How does a binder grip a surface where greasy side chains sit beside charged groups and exposed backbone? Covering hydrocarbon is favorable, but each polar group that loses its water needs a new partner. That is the problem posed by this site on a DUF1413 domain-containing protein from Eubacteriales. Nothing here comes from an assay: all structures and binding outcomes are computed.

Target sequence: MDLLSRAIGRLETLDSNTQFILEDLFTSKEWSNLQNLNQTYSLGRSFKKVVDLNVLSVEALPDNGGTQRYKKI

Starting nanobody: QWQLVESGGGLVQAGGSLRLSCTASGFTGSNYNAGWYRQTAGNEREWVAFINSGGGSLYADSVKGRFTISRDNAKNTVYLQMNSLKPEDTAVYYCAAQQKYSDPRWHWGQGTPVTVSS

Predicted complex (target, then binder):
């Protein structure tokens, strides 16, 4: 299963109004492995594209200069 | 109650094509998001494609350039055109739909099996 499909499946388990970043959908070990493989940026861009298509139960929160934040609806 | 019914699955040779259909009922109008997933025995469901109510679409990397999701709002039907099929595409294909701001839960069909023989 690809990483984007995994993130999509995991966000559906979050409670309504939970704020999160993409990293929160992965364990610390999983995220460290993604960092070591230089995959976190491309995954973040891909996840944001799906959110922007308006097909997920999440909203992108306003940019605060840091990591893109989301809210589960 | 929301109902999604998939059809169009079957047996096809590698390199062939198949068109899946998903007819939705119980949704209000055509303002819903839809997608296709697939699943093999003993594995988690894998996302394949999404299409929003306006026709914007995205694909999993494994199917980009080979599969096309589309919709016919007059028929409340979502399609998956599958070209250049590979044995790895063998799975049960599920349609899913949701109305994000009315009811954000995804609703699922029963699935339509696809077998790609080499």
């Amino acid at each position: 299963m690809d990483l984007l499909s995994r993130a999509i499946g995991r966000l559906e388990t979050l409670d309504s109004n939970t704020q999160f970043i993409l990293e929160d959908l992965f364990t610390s070990k999983e995220w460290s492995n993604l960092q070591n493989l230089n995959q976190t940026y491309s995954l973040g861009r891909s996840f944001k594209k799906v959110v922007d298509l308006n097909v997920l139960s999440v909203e992108a929160l306003p940019d605060n200069g840091g990591t893109q934040r989301y809210k589960k609806i | 109650q929301w109902q999604l019914v998939e059809s169009g699955g079957g047996l096809v040779q590698a390199g062939g094509s198949l068109r899946l259909s998903c007819t939705a009922s119980g949704f209000t109008g055509s303002n819903y998001n839809a997608g296709w997933y697939r699943q093999t025995a003993g594995n988690e469901r894998e996302w394949v494609a999404f299409i929003n109510s306006g026709g914007g679409s995205l694909y999993a990397d494994s199917v980009k350039g080979r599969f096309t999701i589309s919709r016919d709002n007059a028929k409340n039907t979502v399609y998956l055109q599958m070209n250049s099929l590979k044995p790895e595409d063998t799975a049960v294909y599920y349609c899913a739909a949701q109305q994000k701001y009315s009811d954000p839960r995804w609703h699922w069909g029963q699935g339509t099996p696809v077998t790609v023989s080499s």

Numbering is sequential along each chain, with no antibody scheme. Initially, the binder's framework Trp47 and CDR2 residues Phe50 and Leu58 cover a patch that includes target Leu4, Ile8, Val50 and Leu53, while CDR3 meets the target loop around Asn54. Each round swaps binder residues in the parent, the best design so far.

Is binding to the target lower or higher after Asn52 to Trp?

Prediction: Much lower. In the parent, this CDR2 asparagine rests against target Leu53 and hydrogen-bonds to its backbone. The variant cannot be placed reliably on the target, perhaps because the bulky indole neither fits the space nor reproduces that bond.

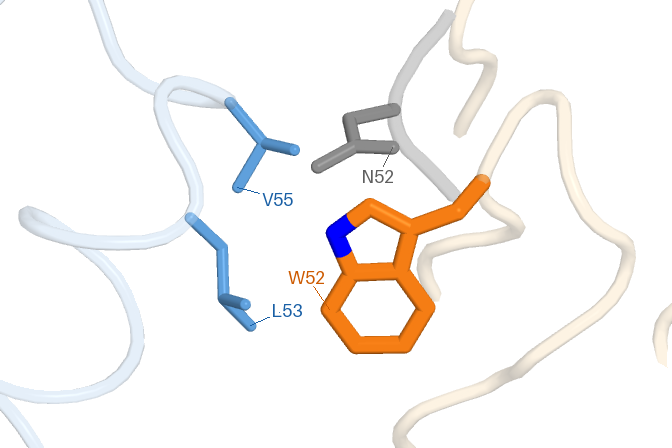
Asn52 to Trp, with the old side chain gray, the new one orange, and target Leu53 and Val55 blue. Dashes in these pictures mark polar contacts in a single prediction; some don't hold up in repeat predictions, and the text doesn't count them.

True or false: with Phe50 to Tyr and Leu58 to Lys, the variant binds less tightly than the parent?

Prediction: True, far less tightly. Binder Phe50 sits among target Ile8, Val50, Val55 and Leu56, and binder Leu58 lies against target Lys49, Val50 and Leu53. No dependable complex emerges. A hydroxyl among hydrocarbons or a positive charge near target Lys49 could each be responsible.

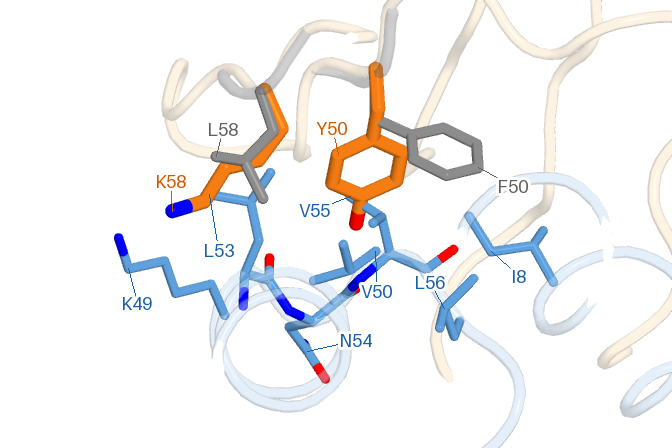
Phe50 to Tyr and Leu58 to Lys, overlaid on the parent's pose near target Ile8, Lys49, Val50 and Leu53.

Is Ser57 to Asn an upgrade over the parent?

Prediction: No, it's a sideways move. Either side chain at this CDR2 position only grazes target Leu53, so there seems little to gain or lose. The parent keeps serine.

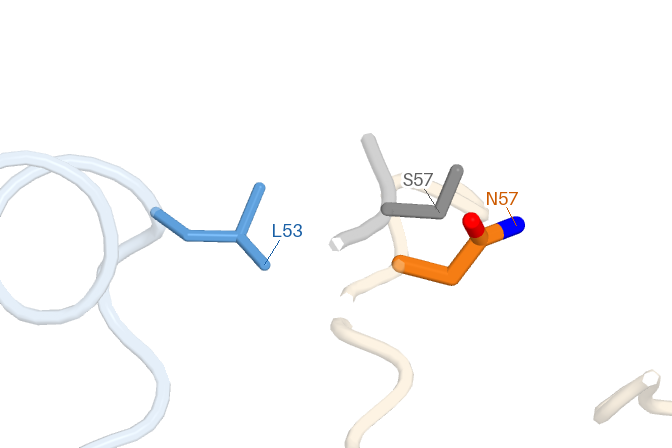
Binder Ser57 to Asn beside target Leu53.

Do Phe50 to Leu, Leu58 to Ile and Tyr101 to Pro together strengthen, weaken or preserve binding?

Prediction: They weaken it greatly, and the binder's placement becomes uncertain. Both CDR2 positions stay hydrophobic, but their new shapes may fit poorly around target Val50. Binder Tyr101 only brushes target Asn54, Glu59 and Ile73, though proline could distort CDR3. These effects cannot be separated.

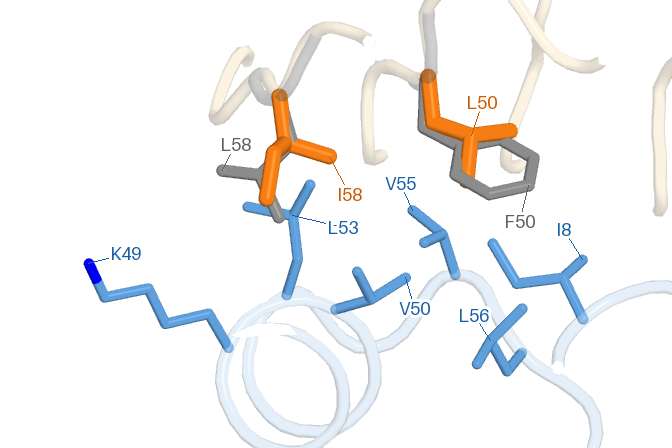
Phe50 to Leu and Leu58 to Ile, overlaid on the parent's pose near target Ile8, Val50 and Leu53.

If we introduce Lys100 to Met, should we expect improvement?

Prediction: No, expect a decline. This CDR3 lysine hydrogen-bonds to target Asn54 and the backbone of Leu56 and Val58, while leaning on target Leu56, Ser57 and Ile73. Methionine yields no convincing arrangement, plausibly because it surrenders those bonds without a compensating fit.

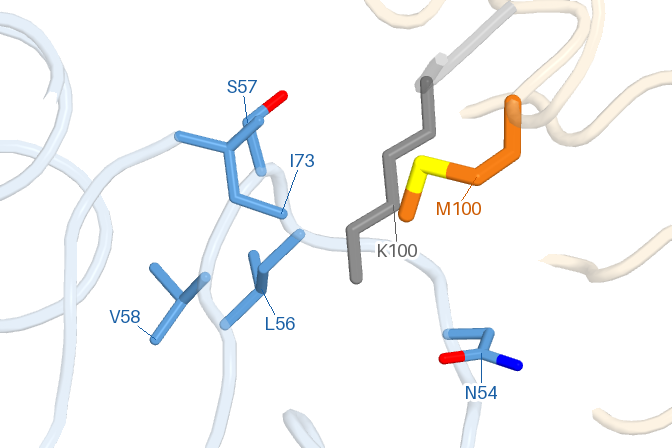
Lys100 to Met among target Asn54, Leu56, Ser57, Val58 and Ile73.

Is binding lower or higher after Leu58 to Lys and Tyr101 to Leu?

Prediction: Much lower, with no trustworthy bound structure. Binder Tyr101 has little contact to lose, so suspicion falls on replacing the leucine beside target Lys49 with a like charge. Both variants carrying Lys58 fare badly, but neither isolates it.

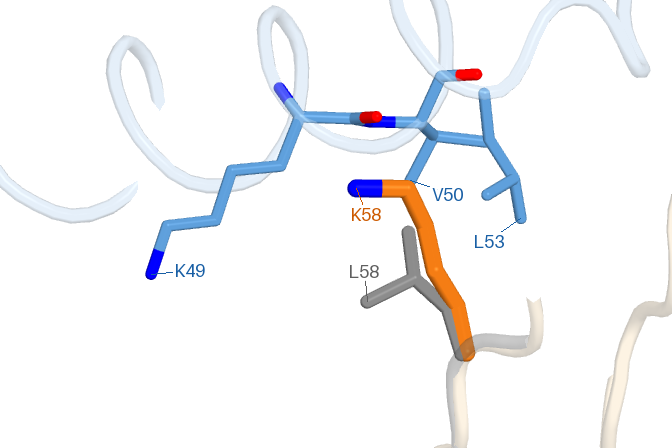
Leu58 to Lys, overlaid on the parent's pose beside target Lys49, Val50 and Leu53.

True or false: the Gln98 to Asn variant binds less tightly than the parent?

Prediction: False; it binds far more tightly and becomes the parent. The CDR3 glutamine hydrogen-bonds to target Ser57, whereas asparagine bonds to the backbone of target Val55. The same amide on a shorter arm has less freedom to lose, and may hold the two loops together more snugly.

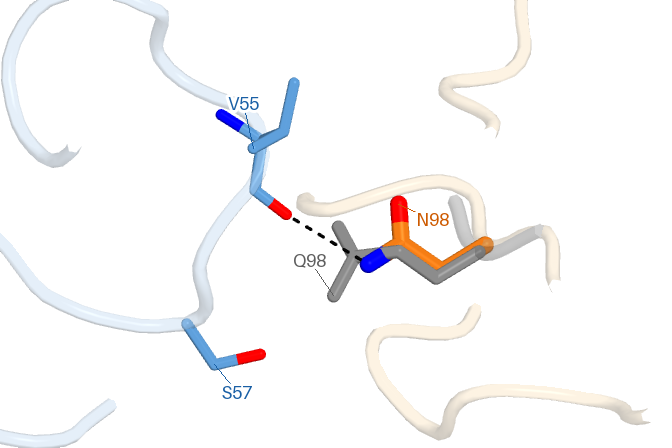
Gln98 to Asn beside target Val55 and Ser57.

Is Ser57 to Leu with Tyr101 to Lys an upgrade?

Prediction: No, it's a downgrade. Binder position 57 still only skims target Leu53. In this parent, Tyr101 hydrogen-bonds to target Glu59, while lysine finds no lasting partner despite its complementary charge. That loss may outweigh new framework contacts, including a salt bridge from binder Glu44 to target Arg10.

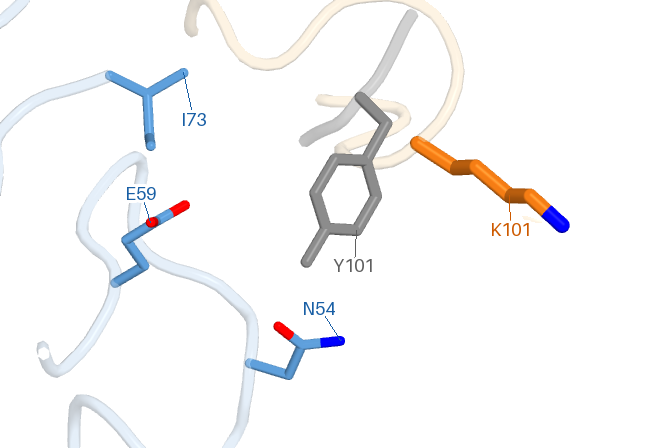
Tyr101 to Lys near target Asn54, Glu59 and Ile73.

What is the best estimate for Asn33 to Leu, Leu58 to Glu and Lys100 to Asn: is binding strengthened, weakened or preserved?

Prediction: Weakened. Binder position 33, in CDR1, still meets target Val55, and Glu58 keeps leucine's neighbors. Asn100, however, retains only a light touch on target Asn54, and binder Asn98 loses its backbone partner. The looser CDR3 grip probably costs more than new framework bonds to target Asp2 return.

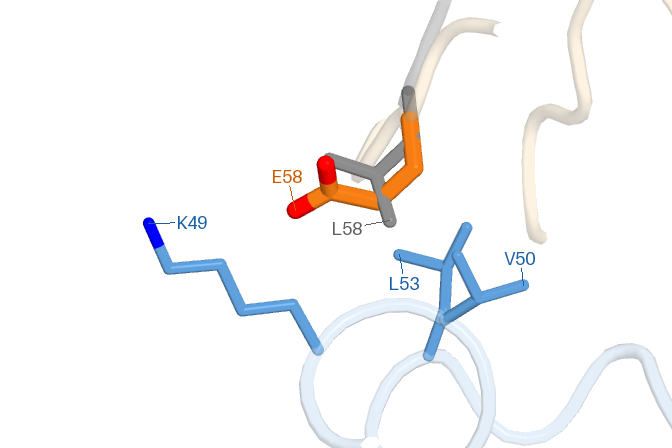
Leu58 to Glu against target Lys49, Val50 and Leu53.

If we introduce Tyr101 to Arg and Pro104 to Tyr, should the binder improve?

Prediction: No, expect no meaningful change, so the parent stays. In CDR3, Arg101 gives up the bond to target Glu59, while Tyr104 settles against target Ser57, which proline hardly reaches. Binder Asp61 gains a bond to target Asp2, and binder Lys100 loses part of its hold. The changes appear to cancel.

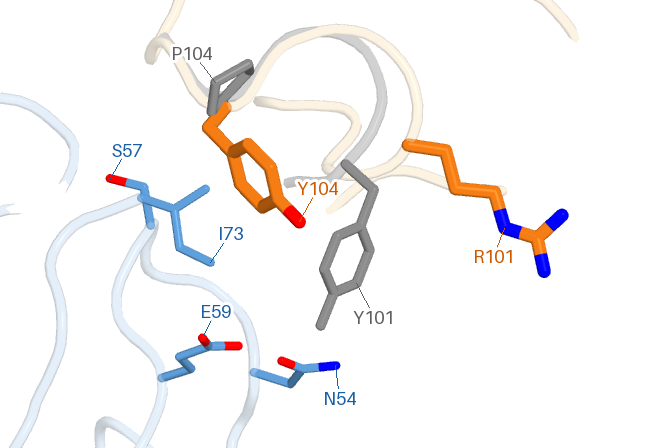
Pro104 to Tyr and Tyr101 to Arg near target Asn54, Ser57, Glu59 and Ile73.

Is binding lower or higher after Phe50 to Trp and Pro104 to Gly?

Prediction: Much lower, and the contacts do not explain it. Tryptophan keeps phenylalanine's partners and adds target Leu53, while the glycine backbone bonds to target Ser57. Crowding by the larger ring or a floppier CDR3 are possible costs.

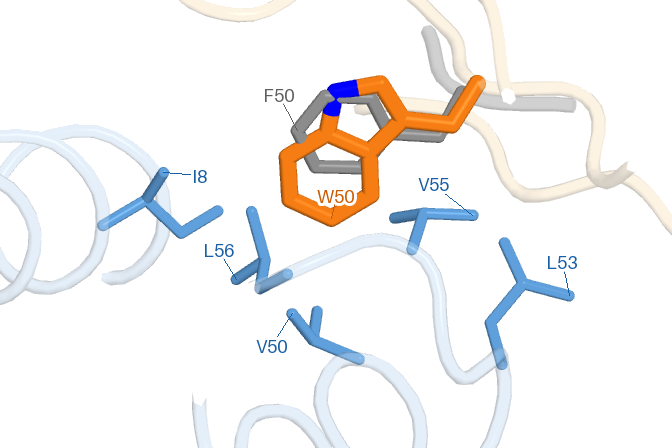
Phe50 to Trp among target Ile8, Val50, Leu53, Val55 and Leu56.

True or false: with Leu58 to Gly and Lys100 to Leu, the variant binds less tightly than the parent?

Prediction: False; it binds more tightly, and both swaps carry forward. Leu100 trades lysine's hydrogen bonds for close packing against target Asn54, Val55 and Leu56, while Gly58 all but leaves the target helix. Binder Asn52 stops pressing on target Leu53, but binder Tyr37 now bonds to target Glu12 and binder Trp47 reaches target Val50. Branched leucine may fit where methionine does not, or glycine may let the binder resettle; the credit belongs to the pair.

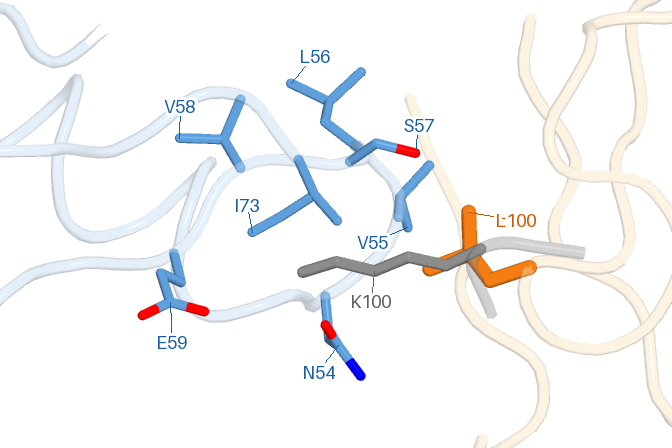
Lys100 to Leu beside the target loop containing Asn54, Val55 and Leu56.

Is Asn33 to Pro with Tyr59 to Trp an upgrade?

Prediction: No, it's a steep downgrade, with no reliable docking. In the parent, Asn33 lies against target Val55 and CDR2's Tyr59 just brushes target Leu4. Proline may bend CDR1 unfavorably, though the larger ring could also interfere.

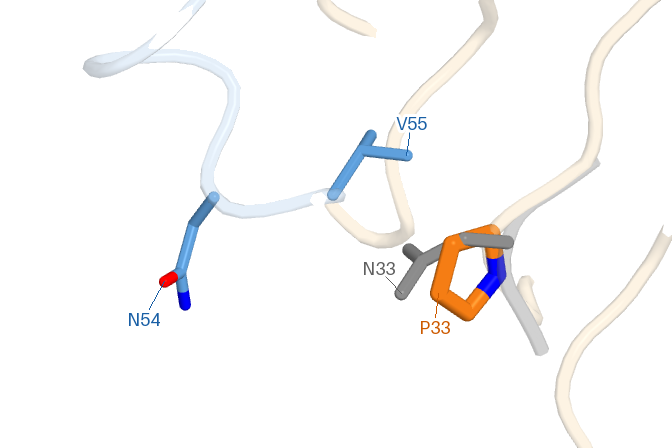
Asn33 to Pro, overlaid on the parent's pose beside target Asn54 and Val55.

Do Asn33 to Leu and Trp106 to Val strengthen, weaken or preserve binding?

Prediction: They weaken it sharply, leaving the complex unresolved. Both original residues help enclose target Val55. Since Leu33 keeps that contact in an earlier round, losing the broad CDR3 ring is the likelier cause, although it is not tested alone.

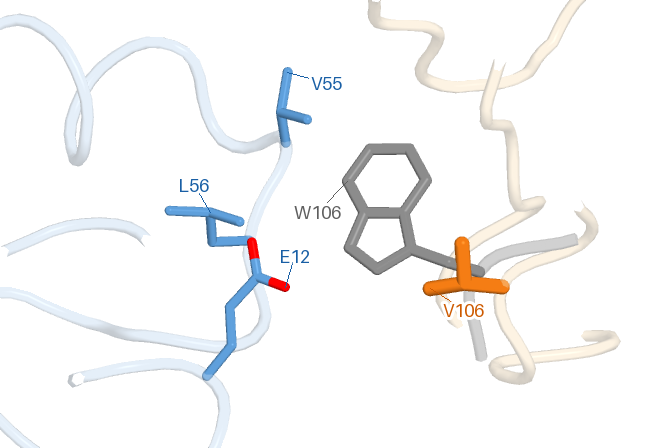
Trp106 to Val, overlaid on the parent's pose near target Glu12, Val55 and Leu56.

If we introduce Phe50 to Tyr alone, should we expect improvement?

Prediction: No, expect a large decline. One added hydroxyl is enough to leave the binder without a credible placement. The parent's ring nestles among target Ile8, Val50, Val55 and Leu56, whose side chains cannot hydrogen-bond, so the hydroxyl would probably shed its water for nothing in return.

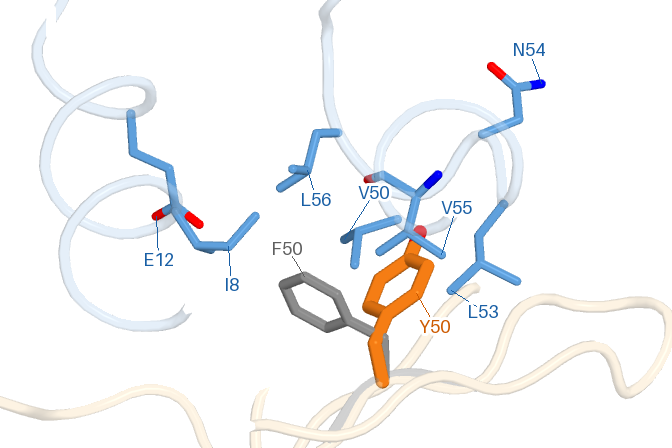
Phe50 to Tyr, overlaid on the parent's pose among target Ile8, Val50, Val55 and Leu56.

Is binding lower or higher after Leu100 to Val?

Prediction: Much lower, and no clear binding mode remains. Valine is shorter and branches nearer the backbone, so it may fail to span target Asn54, Val55 and Leu56 as leucine does. Hydrophobicity alone seems insufficient here.

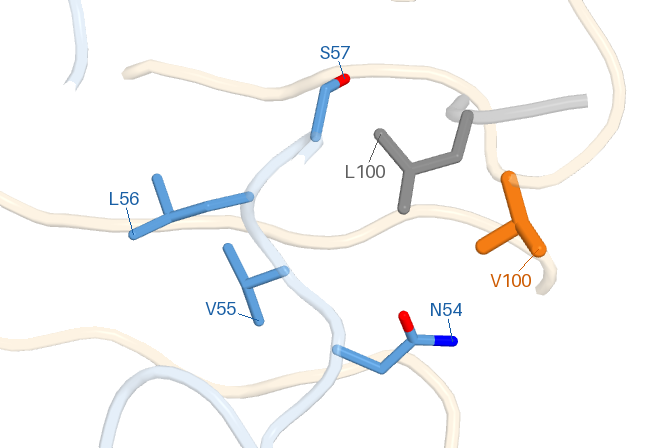
Leu100 to Val beside target Asn54, Val55, Leu56 and Ser57.

True or false: with Ser57 to Gly and Asn98 to Tyr, the variant binds less tightly than the parent?

Prediction: True, by a wide margin, and its position on the target is uncertain. Binder Ser57 scarcely meets target Leu53, whereas Asn98 bonds to the backbone of target Val55. A large ring probably cannot replace that compact amide, though glycine may also loosen CDR2.

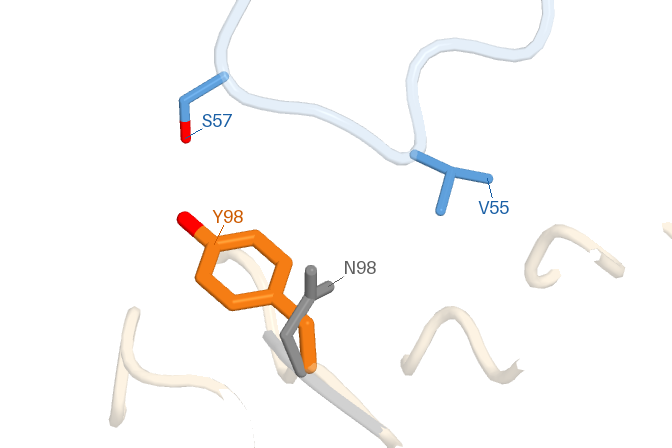
Asn98 to Tyr near target Val55 and Ser57.

Is the combination of Gly29 to Ser, Ser57 to Thr and Gly58 to Thr an upgrade?

Prediction: Yes, it's an upgrade, and all three swaps are kept. Binder position 29, in CDR1, still has no stable contact, and position 57 still grazes target Leu53. Thr58 fills in against target Val50 and Leu53, and binder Asn52 regains its packing on that leucine. Restored cover of the helix is a plausible reason, but no swap is isolated.

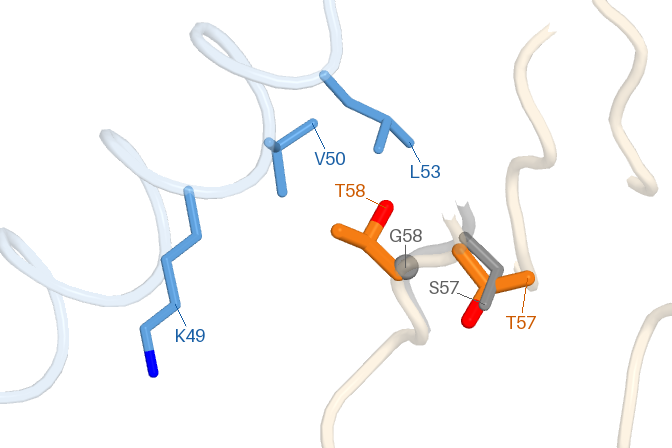
Binder Gly58 to Thr and Ser57 to Thr beside target Lys49, Val50 and Leu53.

Which design comes out best? It carries Ser29, Thr57, Thr58, Asn98 and Leu100, has a confidently modelled interface, and is predicted to bind far better than the starting nanobody.

Final sequence: QWQLVESGGGLVQAGGSLRLSCTASGFTSSNYNAGWYRQTAGNEREWVAFINSGGGTTYADSVKGRFTISRDNAKNTVYLQMNSLKPEDTAVYYCAANQLYSDPRWHWGQGTPVTVSS

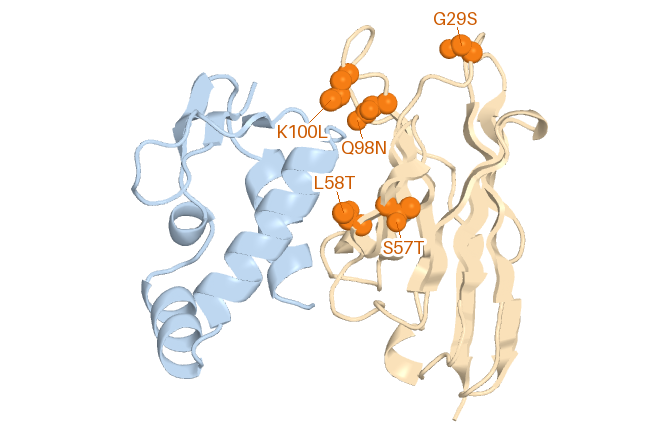
The final complex, with the target pale blue, the binder pale orange and side chains that differ from the start as orange spheres.

What does this target want from a binder? The predictions favor a hydrophobic center, with binder Phe50 among target Ile8, Val50, Val55 and Leu56 and binder Trp47 alongside. At the loop around target Val55, they favor a short amide at binder position 98 to bond to the backbone and a leucine at 100, supported by binder Asn33 and Trp106. Near target Leu53 they favor compact side chains, Asn52 for its backbone bond and, less certainly, Thr58 for packing. Polar contacts complete the rim: binder Tyr37 and Trp106 bond to target Glu12, and binder Asp61 and Ser62 to target Asp2.

In the binder, single swaps argue against a hydroxyl on the ring at 50, tryptophan at 52, and methionine or valine at 100. Combined swaps cast more tentative doubt on resizing 50, lysine at 58, proline at 33, a large ring at 98 and shrinking 106. Overall, the predictions favor a close match of shape and polarity over simply adding contacts.